# Fitting a minibinder to the Asaia siderophore-interacting protein

A tryptophan on a β-strand is the landmark of this site on the siderophore-interacting protein from Asaia. An aspartate, a leucine and a phenylalanine follow it along the strand, with a short helix nearby. Every structure and binding effect described here was computed, and none was measured.

Target sequence: MGGPKASNIPHERLTSHLLIADDTGLPAIARTLEELSPEHSAVVVLDTQESDKTYPLTSRAWVDLFRCDRAAGQSLADLLRLVVLPATETLNVWIAAEIDTVRALRDHLVNEEAIPRNRIRAAGYWRRNTEAAGARVDD

Starting minibinder, 77 residues: DKEDFLEYFYVIAEINNIEITEELEKVAVEFYDFLESYGLSEKQQFKYISGFFREIKAKGGDPKDILNAVKKVIEEQ

Backbone model:
Amino acid sequence: MGGPKASNIPHERLTSHLLIADDTGLPAIARTLEELSPEHSAVVVLDTQESDKTYPLTSRAWVDLFRCDRAAGQSLADLLRLVVLPATETLNVWIAAEIDTVRALRDHLVNEEAIPRNRIRAAGYWRRNTEAAGARVDD
Amino acid sequence: DKEDFLEYFYVIAEINNIEITEELEKVAVEFYDFLESYGLSEKQQFKYISGFFREIKAKGGDPKDILNAVKKVIEEQ
Repeated sequence: MGGPKASNIPHERLTSHLLIADDTGLPAIARTLEELSPEHSAVVVLDTQESDKTYPLTSRAWVDLFRCDRAAGQSLADLLRLVVLPATETLNVWIAAEIDTVRALRDHLVNEEAIPRNRIRAAGYWRRNTEAAGARVDD
Repeated sequence: DKEDFLEYFYVIAEINNIEITEELEKVAVEFYDFLESYGLSEKQQFKYISGFFREIKAKGGDPKDILNAVKKVIEEQ
């Protein structure tokens, strides 16, 4: 089968990006940020360890960056409720995280934020005890 | 709190390649005081901070003038 459903949407219309990652997905999200067009904007939401504050994040696009407060027990879902999300009409969502986290976040975004499933692209990884695989998590 | 606000403020400036000048530092403190006095939710504060920096990046200009425009928008709600 061809690519994800989001590939059928005219690329020039999808100018706003929501990029969500934990420790396992941070490099993938960083790579995505580097590829964005300067006319685009990104909201980046991270649940990563303190030492990852120095992980390089660069983009030609506008970037709003949010990090979970792990000391306060703030989850990615908690943080997403504090963020003004881009209008759905131009929105792509990219999730790169541990696979169980990806599944929970997709359900959250669809059910609580009413984001169409076809706007969500996801890559799931396993933690150190299982080799990271970069699996796609659609549906 | 003010330290968390300033840390966030400067992170957004740095990631978007906006120079942190002495004038921007003064504006950051004024911005914090204003937002706190209006009792805005965290979500609203993040929105206005983002809008402030987007305007600086897009048009340049004096950060104080841009802050005054943001204040006017907030006051007129």

In the starting model, binder helices 1 and 3 lay against the target strand running from W62 to F66. Binder residues I12, N16, I18, F53, R54 and K57 surrounded the tryptophan, while Y8 and F46 met the phenylalanine.

## 1. N16->F and F46->Y

N16->F with F46->Y produced a large predicted loss, and the starting design remained the current lead. N16 had touched target W62 and hydrogen-bonded to the V63 backbone, while F46 had rested on target F66 and L82. The variant could not be placed reliably. Phenylalanine cannot make the asparagine's bond, though the added hydroxyl at 46 may also have hurt.

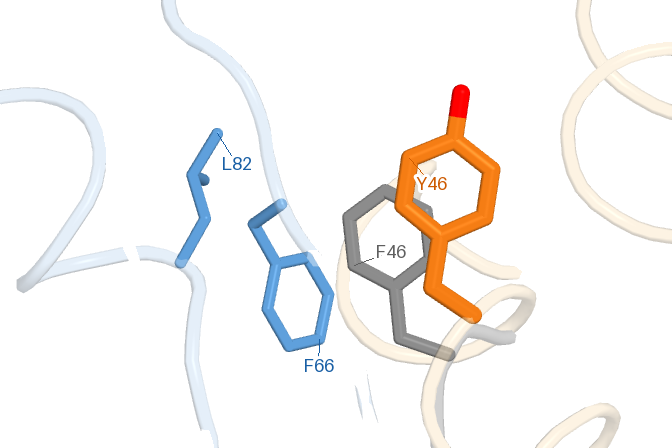
F46->Y overlaid on the earlier pose beside target F66 and L82, with the old side chain gray, the new one orange and the target blue. The close-ups each come from a single predicted structure, whose polar contacts are dashed; the text follows the consensus of the predictions, so the two can differ.

## 2. D4->F and Y8->F

The variant with D4->F and Y8->F scored above the start and became the current lead. Position 4 had no stable contact before or after, and the ring at 8 stayed on target F66. Removing a hydroxyl may have suited that nonpolar neighbor, but the contacts hardly explain the gain, especially as binder R54 lost its salt bridge to target D64.

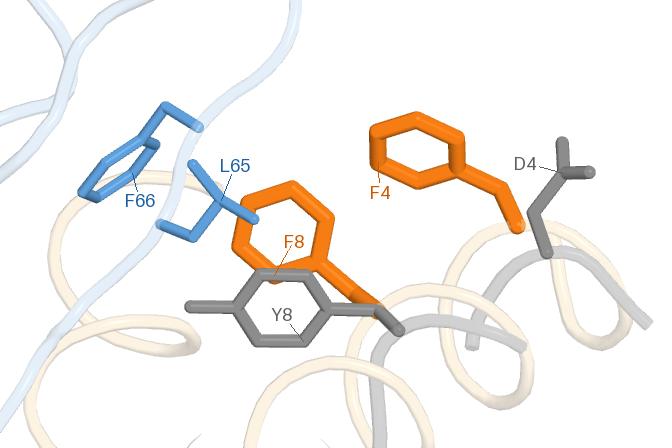
Y8->F and D4->F with target L65 and F66.

## 3. I15->V, N16->R and K43->Q

Together, I15->V, N16->R and K43->Q were predicted to destabilize the complex severely, and were dropped. The binder moved elsewhere. Position 15 left target L57, V63 and L65 for E35 and L36, R16 paired with target E35, and position 43 left target L82 through V84 to graze P27 and Y55. A shorter hydrophobe and a lost backbone bond plausibly undermined the original placement.

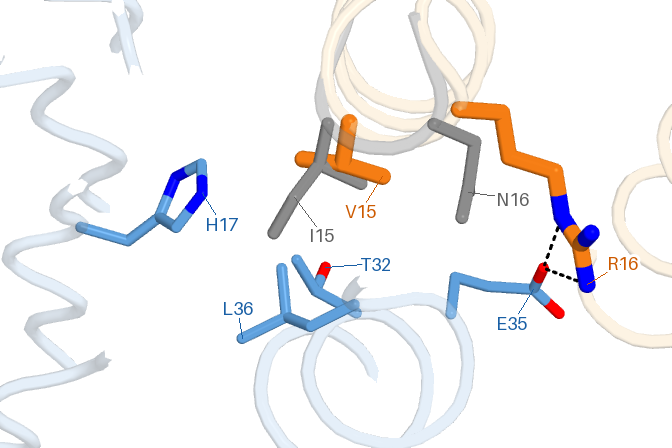
I15->V and N16->R near target H17, T32, E35 and L36, with the old binder overlaid on the new pose.

## 4. F46->L and S50->E

Combining F46->L with S50->E scored far below the current lead, which stood. F46 had contacted target F66 and S50 had hydrogen-bonded to target D64, but no dependable pose remained. A glutamate facing that aspartate would be expected to repel it, making position 50 the likelier cause.

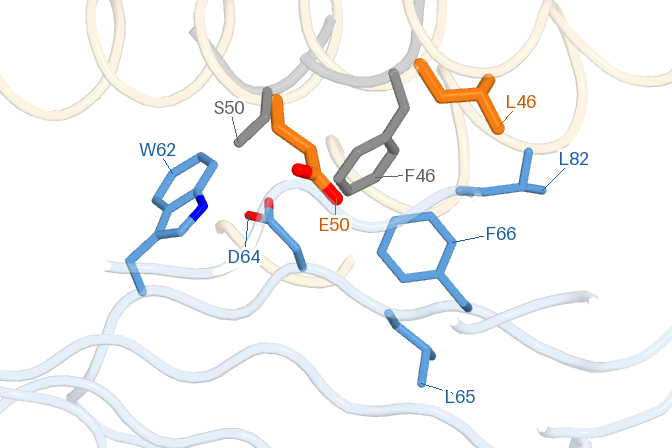
S50->E and F46->L overlaid on the earlier pose, with target W62, D64, L65, F66 and L82.

## 5. F46->V and F53->L

A predicted gain followed F46->V and F53->L, and both were carried forward. V46 still reached target F66, L53 still reached target W62, and binder I12 regained contact with target L65. Neither position needed a ring, and smaller side chains may have let the helices settle against the strand.

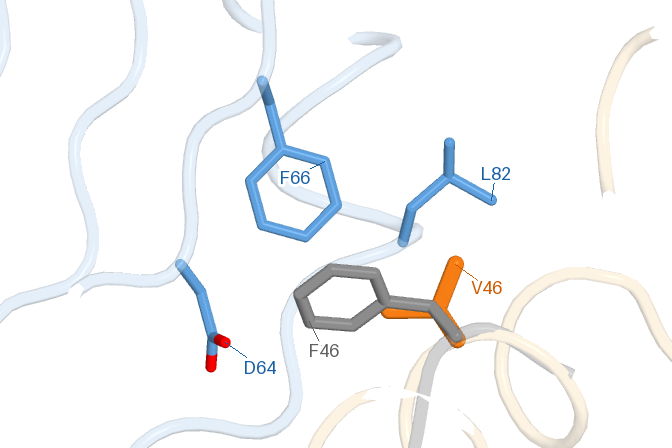
F46->V with target D64, F66 and L82.

## 6. V11->Q and K57->V

V11->Q and K57->V left the prediction essentially level and were not kept. Position 11 traded target L65 for R67, while valine replaced lysine against target W62. Binder I12 picked up target F66 and binder E42 picked up L82, but binder I18 lost W62, so the shifts may have cancelled.

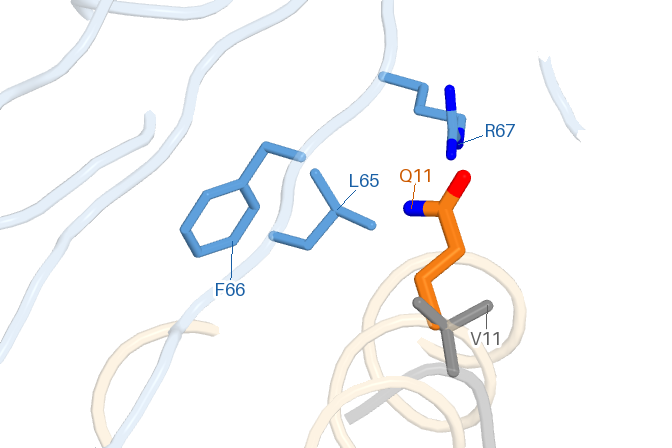
V11->Q with target L65, F66 and R67.

## 7. V46->I and R54->V

With V46->I and R54->V came a steep predicted loss, so the current lead held. V46 had touched target F66 and R54 had lain against target W62; the variant had no trustworthy pose. Valine lacks arginine's reach across an indole and is less comfortable in a helix, although the isoleucine could have contributed.

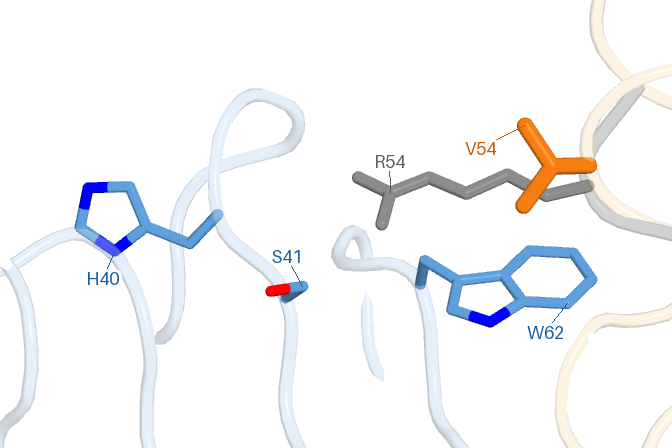
R54->V overlaid on the earlier pose, with target H40, S41 and W62.

## 8. I12->T, V46->L and A58->K

I12->T, V46->L and A58->K were jointly predicted to stabilize the complex, giving a new current lead. I12 had rested on target W62, D64 and L65. Threonine kept W62 and hydrogen-bonded to the L65 backbone, a natural use of a hydroxyl beside a strand. L46 spanned target F66 and L82, while position 58 stayed clear of the target.

Binder F4 also reached target L79, and binder F8 added D64 and L65, though binder S50 lost a hydrogen bond to W62. No single change can take the credit, but leucine's acceptability at 46 strengthened the case against E50 in variant 4.

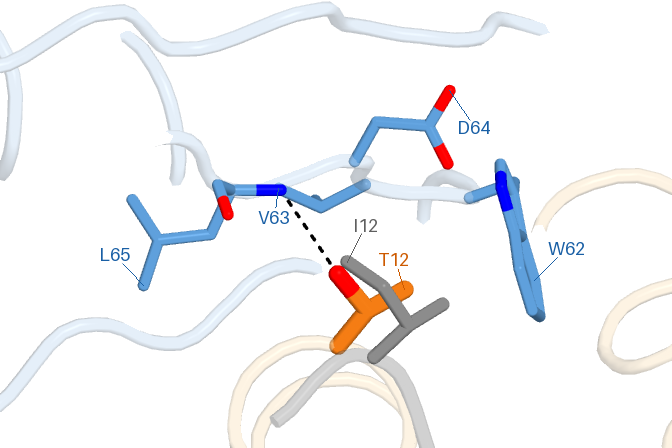
I12->T with target W62, V63, D64 and L65.

## 9. E7->V and L53->Y

The pair E7->V and L53->Y scored well below the current lead and was discarded. Valine forfeited E7's salt bridge to target K53 and found no replacement. Binder Y53 still touched target W62, but F8's contact with target L65 and T12's bond to its backbone both vanished. The larger ring may have wedged the binder away from the strand.

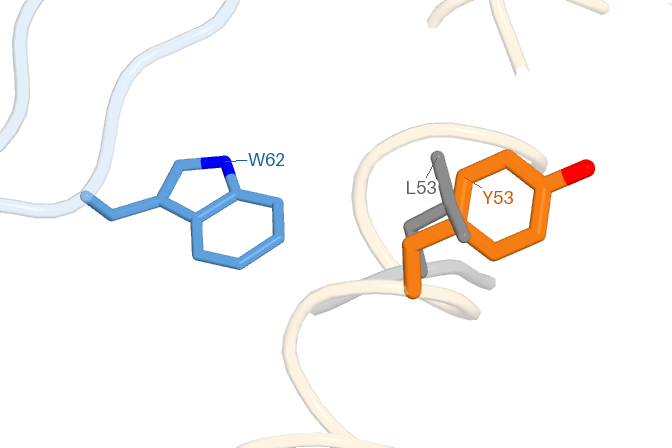
L53->Y with target W62.

## 10. F8->Y, E42->I and S50->L

F8->Y, E42->I and S50->L brought a heavy predicted loss, and none was retained. Y8 hydrogen-bonded to target D64 and kept F66 but lost L65. I42 touched target L82 as glutamate had. L50 pressed on target W62 and D64, replacing serine's hydrogen bond with a greasy surface against a charge. T12's backbone bond and K43's contact with target V83 also went, suggesting a disturbed fit.

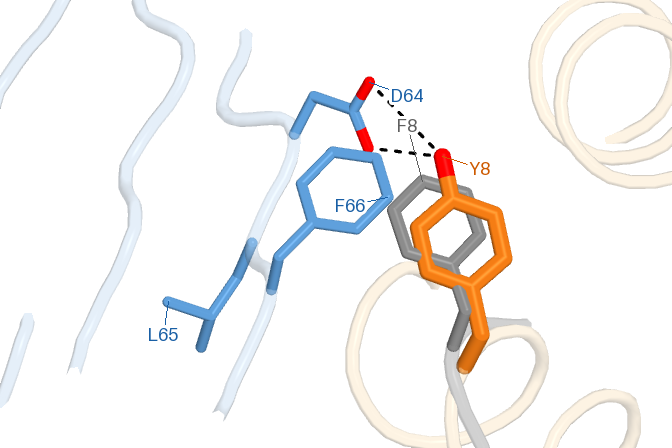
F8->Y with target D64, L65 and F66.

## 11. V11->S and I49->A

V11->S with I49->A scored above the current lead and replaced it. Serine touched target L65 as valine had, and position 49 made no lasting target contact in either form. The contacts leave this gain unexplained; reduced bulk may have eased the packing.

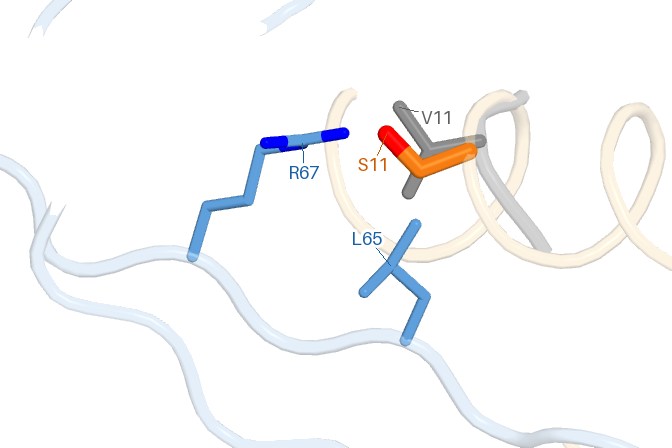
V11->S with target L65 and R67.

## 12. Q44->E and G51->V

The prediction barely moved with Q44->E and G51->V, and neither was adopted. Both helix 3 positions lacked persistent target contacts before and after, consistent with their tolerating added charge and bulk.

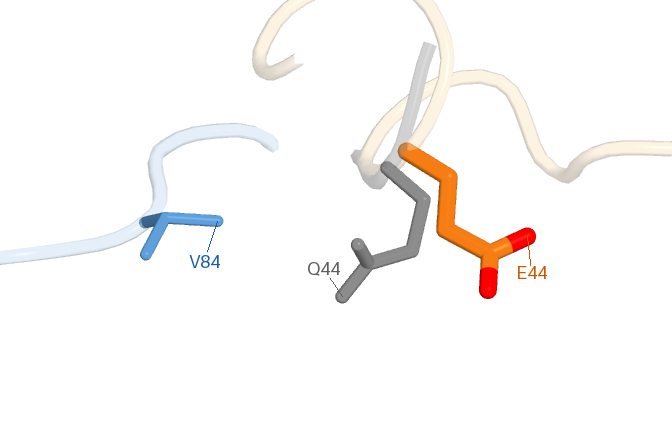
Q44->E with target V84.

## 13. S11->W, K43->Y and L53->Y

S11->W, K43->Y and L53->Y were predicted to destabilize the complex greatly, leaving the current lead in place. The old side chains had met target L65, L82 with V84, and W62, respectively. The new rings yielded no reliable pose, perhaps through crowding.

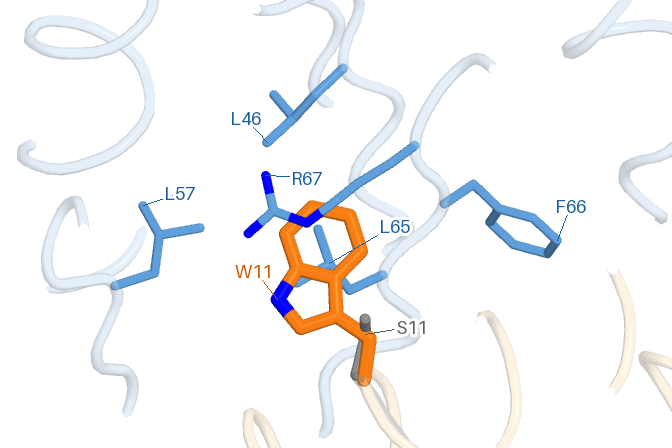
S11->W overlaid on the earlier pose, with target L46, L57, L65, F66 and R67.

## 14. S11->I, N16->M and S50->Y

A large predicted loss accompanied S11->I, N16->M and S50->Y, which were set aside. S11 had touched target L65, N16 had bonded to the target V63 backbone, and S50 to target D64. No convincing pose emerged. Methionine cannot replace the amide's bond, and tyrosine's hydroxyl probably reaches too far to stand in for serine's.

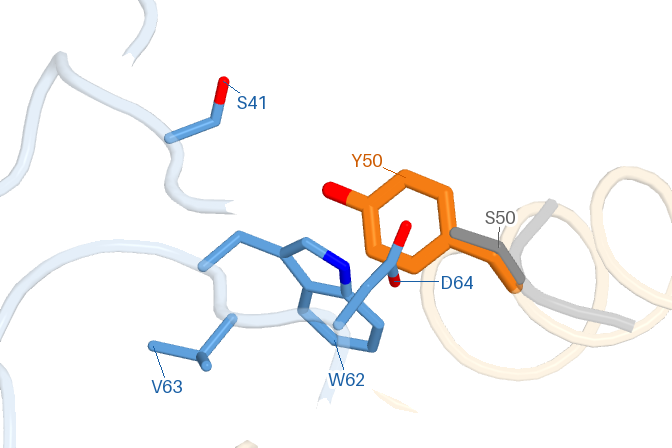
S50->Y overlaid on the earlier pose, with target S41, W62, V63 and D64.

## 15. F8->W and R54->Y

The variant carrying F8->W and R54->Y scored below the current lead and went no further. W8 kept target F66 but lost D64 and L65. Y54 stayed on target W62, while binder T12 slipped off it. Bigger rings apparently fitted the strand less closely.

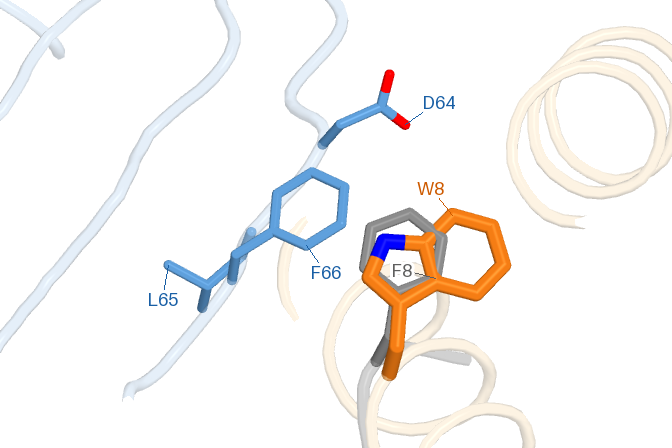
F8->W with target D64, L65 and F66.

## 16. E7->Y and K43->Q

E7->Y with K43->Q made no appreciable predicted difference, and the current lead was kept. Y7 exchanged the salt bridge to target K53 for a hydrogen bond and also touched R67 and D69. Q43 retained target L82 and V84 and bonded to the R81 and V83 backbone. Binder F4 gained target F66 and Q74, but binder L46 lost F66. The extra contacts brought no net benefit, though Q43 now looked an unlikely cause of variant 3's displacement.

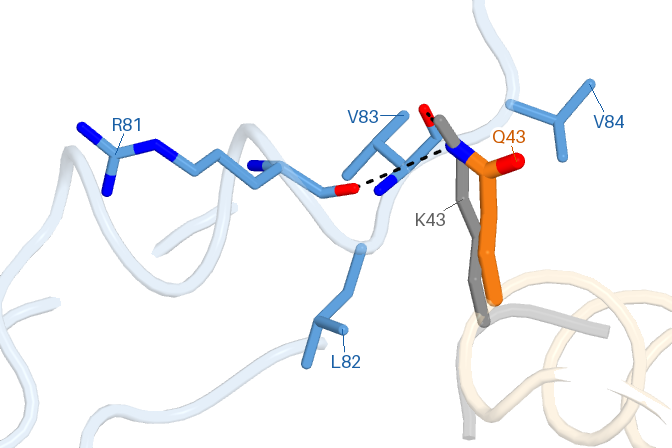
K43->Q with target R81, L82, V83 and V84.

## The resulting design

Variant 11 was the best overall, scoring far above the start with a confidently predicted interface. Relative to the start it carried D4->F, Y8->F, V11->S, I12->T, F46->L, I49->A, F53->L and A58->K.

Final sequence: DKEFFLEFFYSTAEINNIEITEELEKVAVEFYDFLESYGLSEKQQLKYASGFLREIKKKGGDPKDILNAVKKVIEEQ

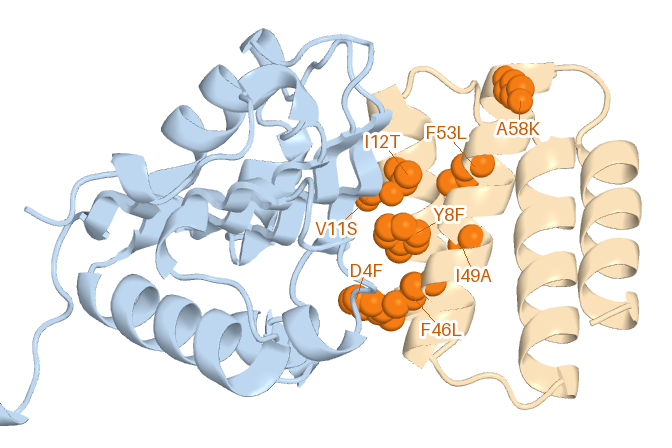
The whole final complex, with the target pale blue, the binder pale orange and the side chains that differ from the start as orange spheres.

## What this target wants

The predictions favored a close fit along the target strand, secured by short polar side chains: binder N16 to the V63 backbone, T12 to the L65 backbone and S50 to D64. Every variant replacing N16 or S50 suffered a large predicted loss, although always alongside other changes.

Around those bonds, the favored design had moderate hydrophobes: binder F8 over target D64 through F66, I15 against L57, V63 and L65, L46 across F66 and L82, and F4 on L79 and L82. Binder I18, L53 and the long R54 helped enclose target W62, and a small serine sufficed at 11. At the margins, binder positions 7 and 43 accepted alternatives able to hydrogen-bond.

The predictions argued against acidic or bulky residues at binder position 50, tyrosine at 53, rings larger than phenylalanine at 8, and giving up the backbone hydrogen bonds for more nonpolar surface.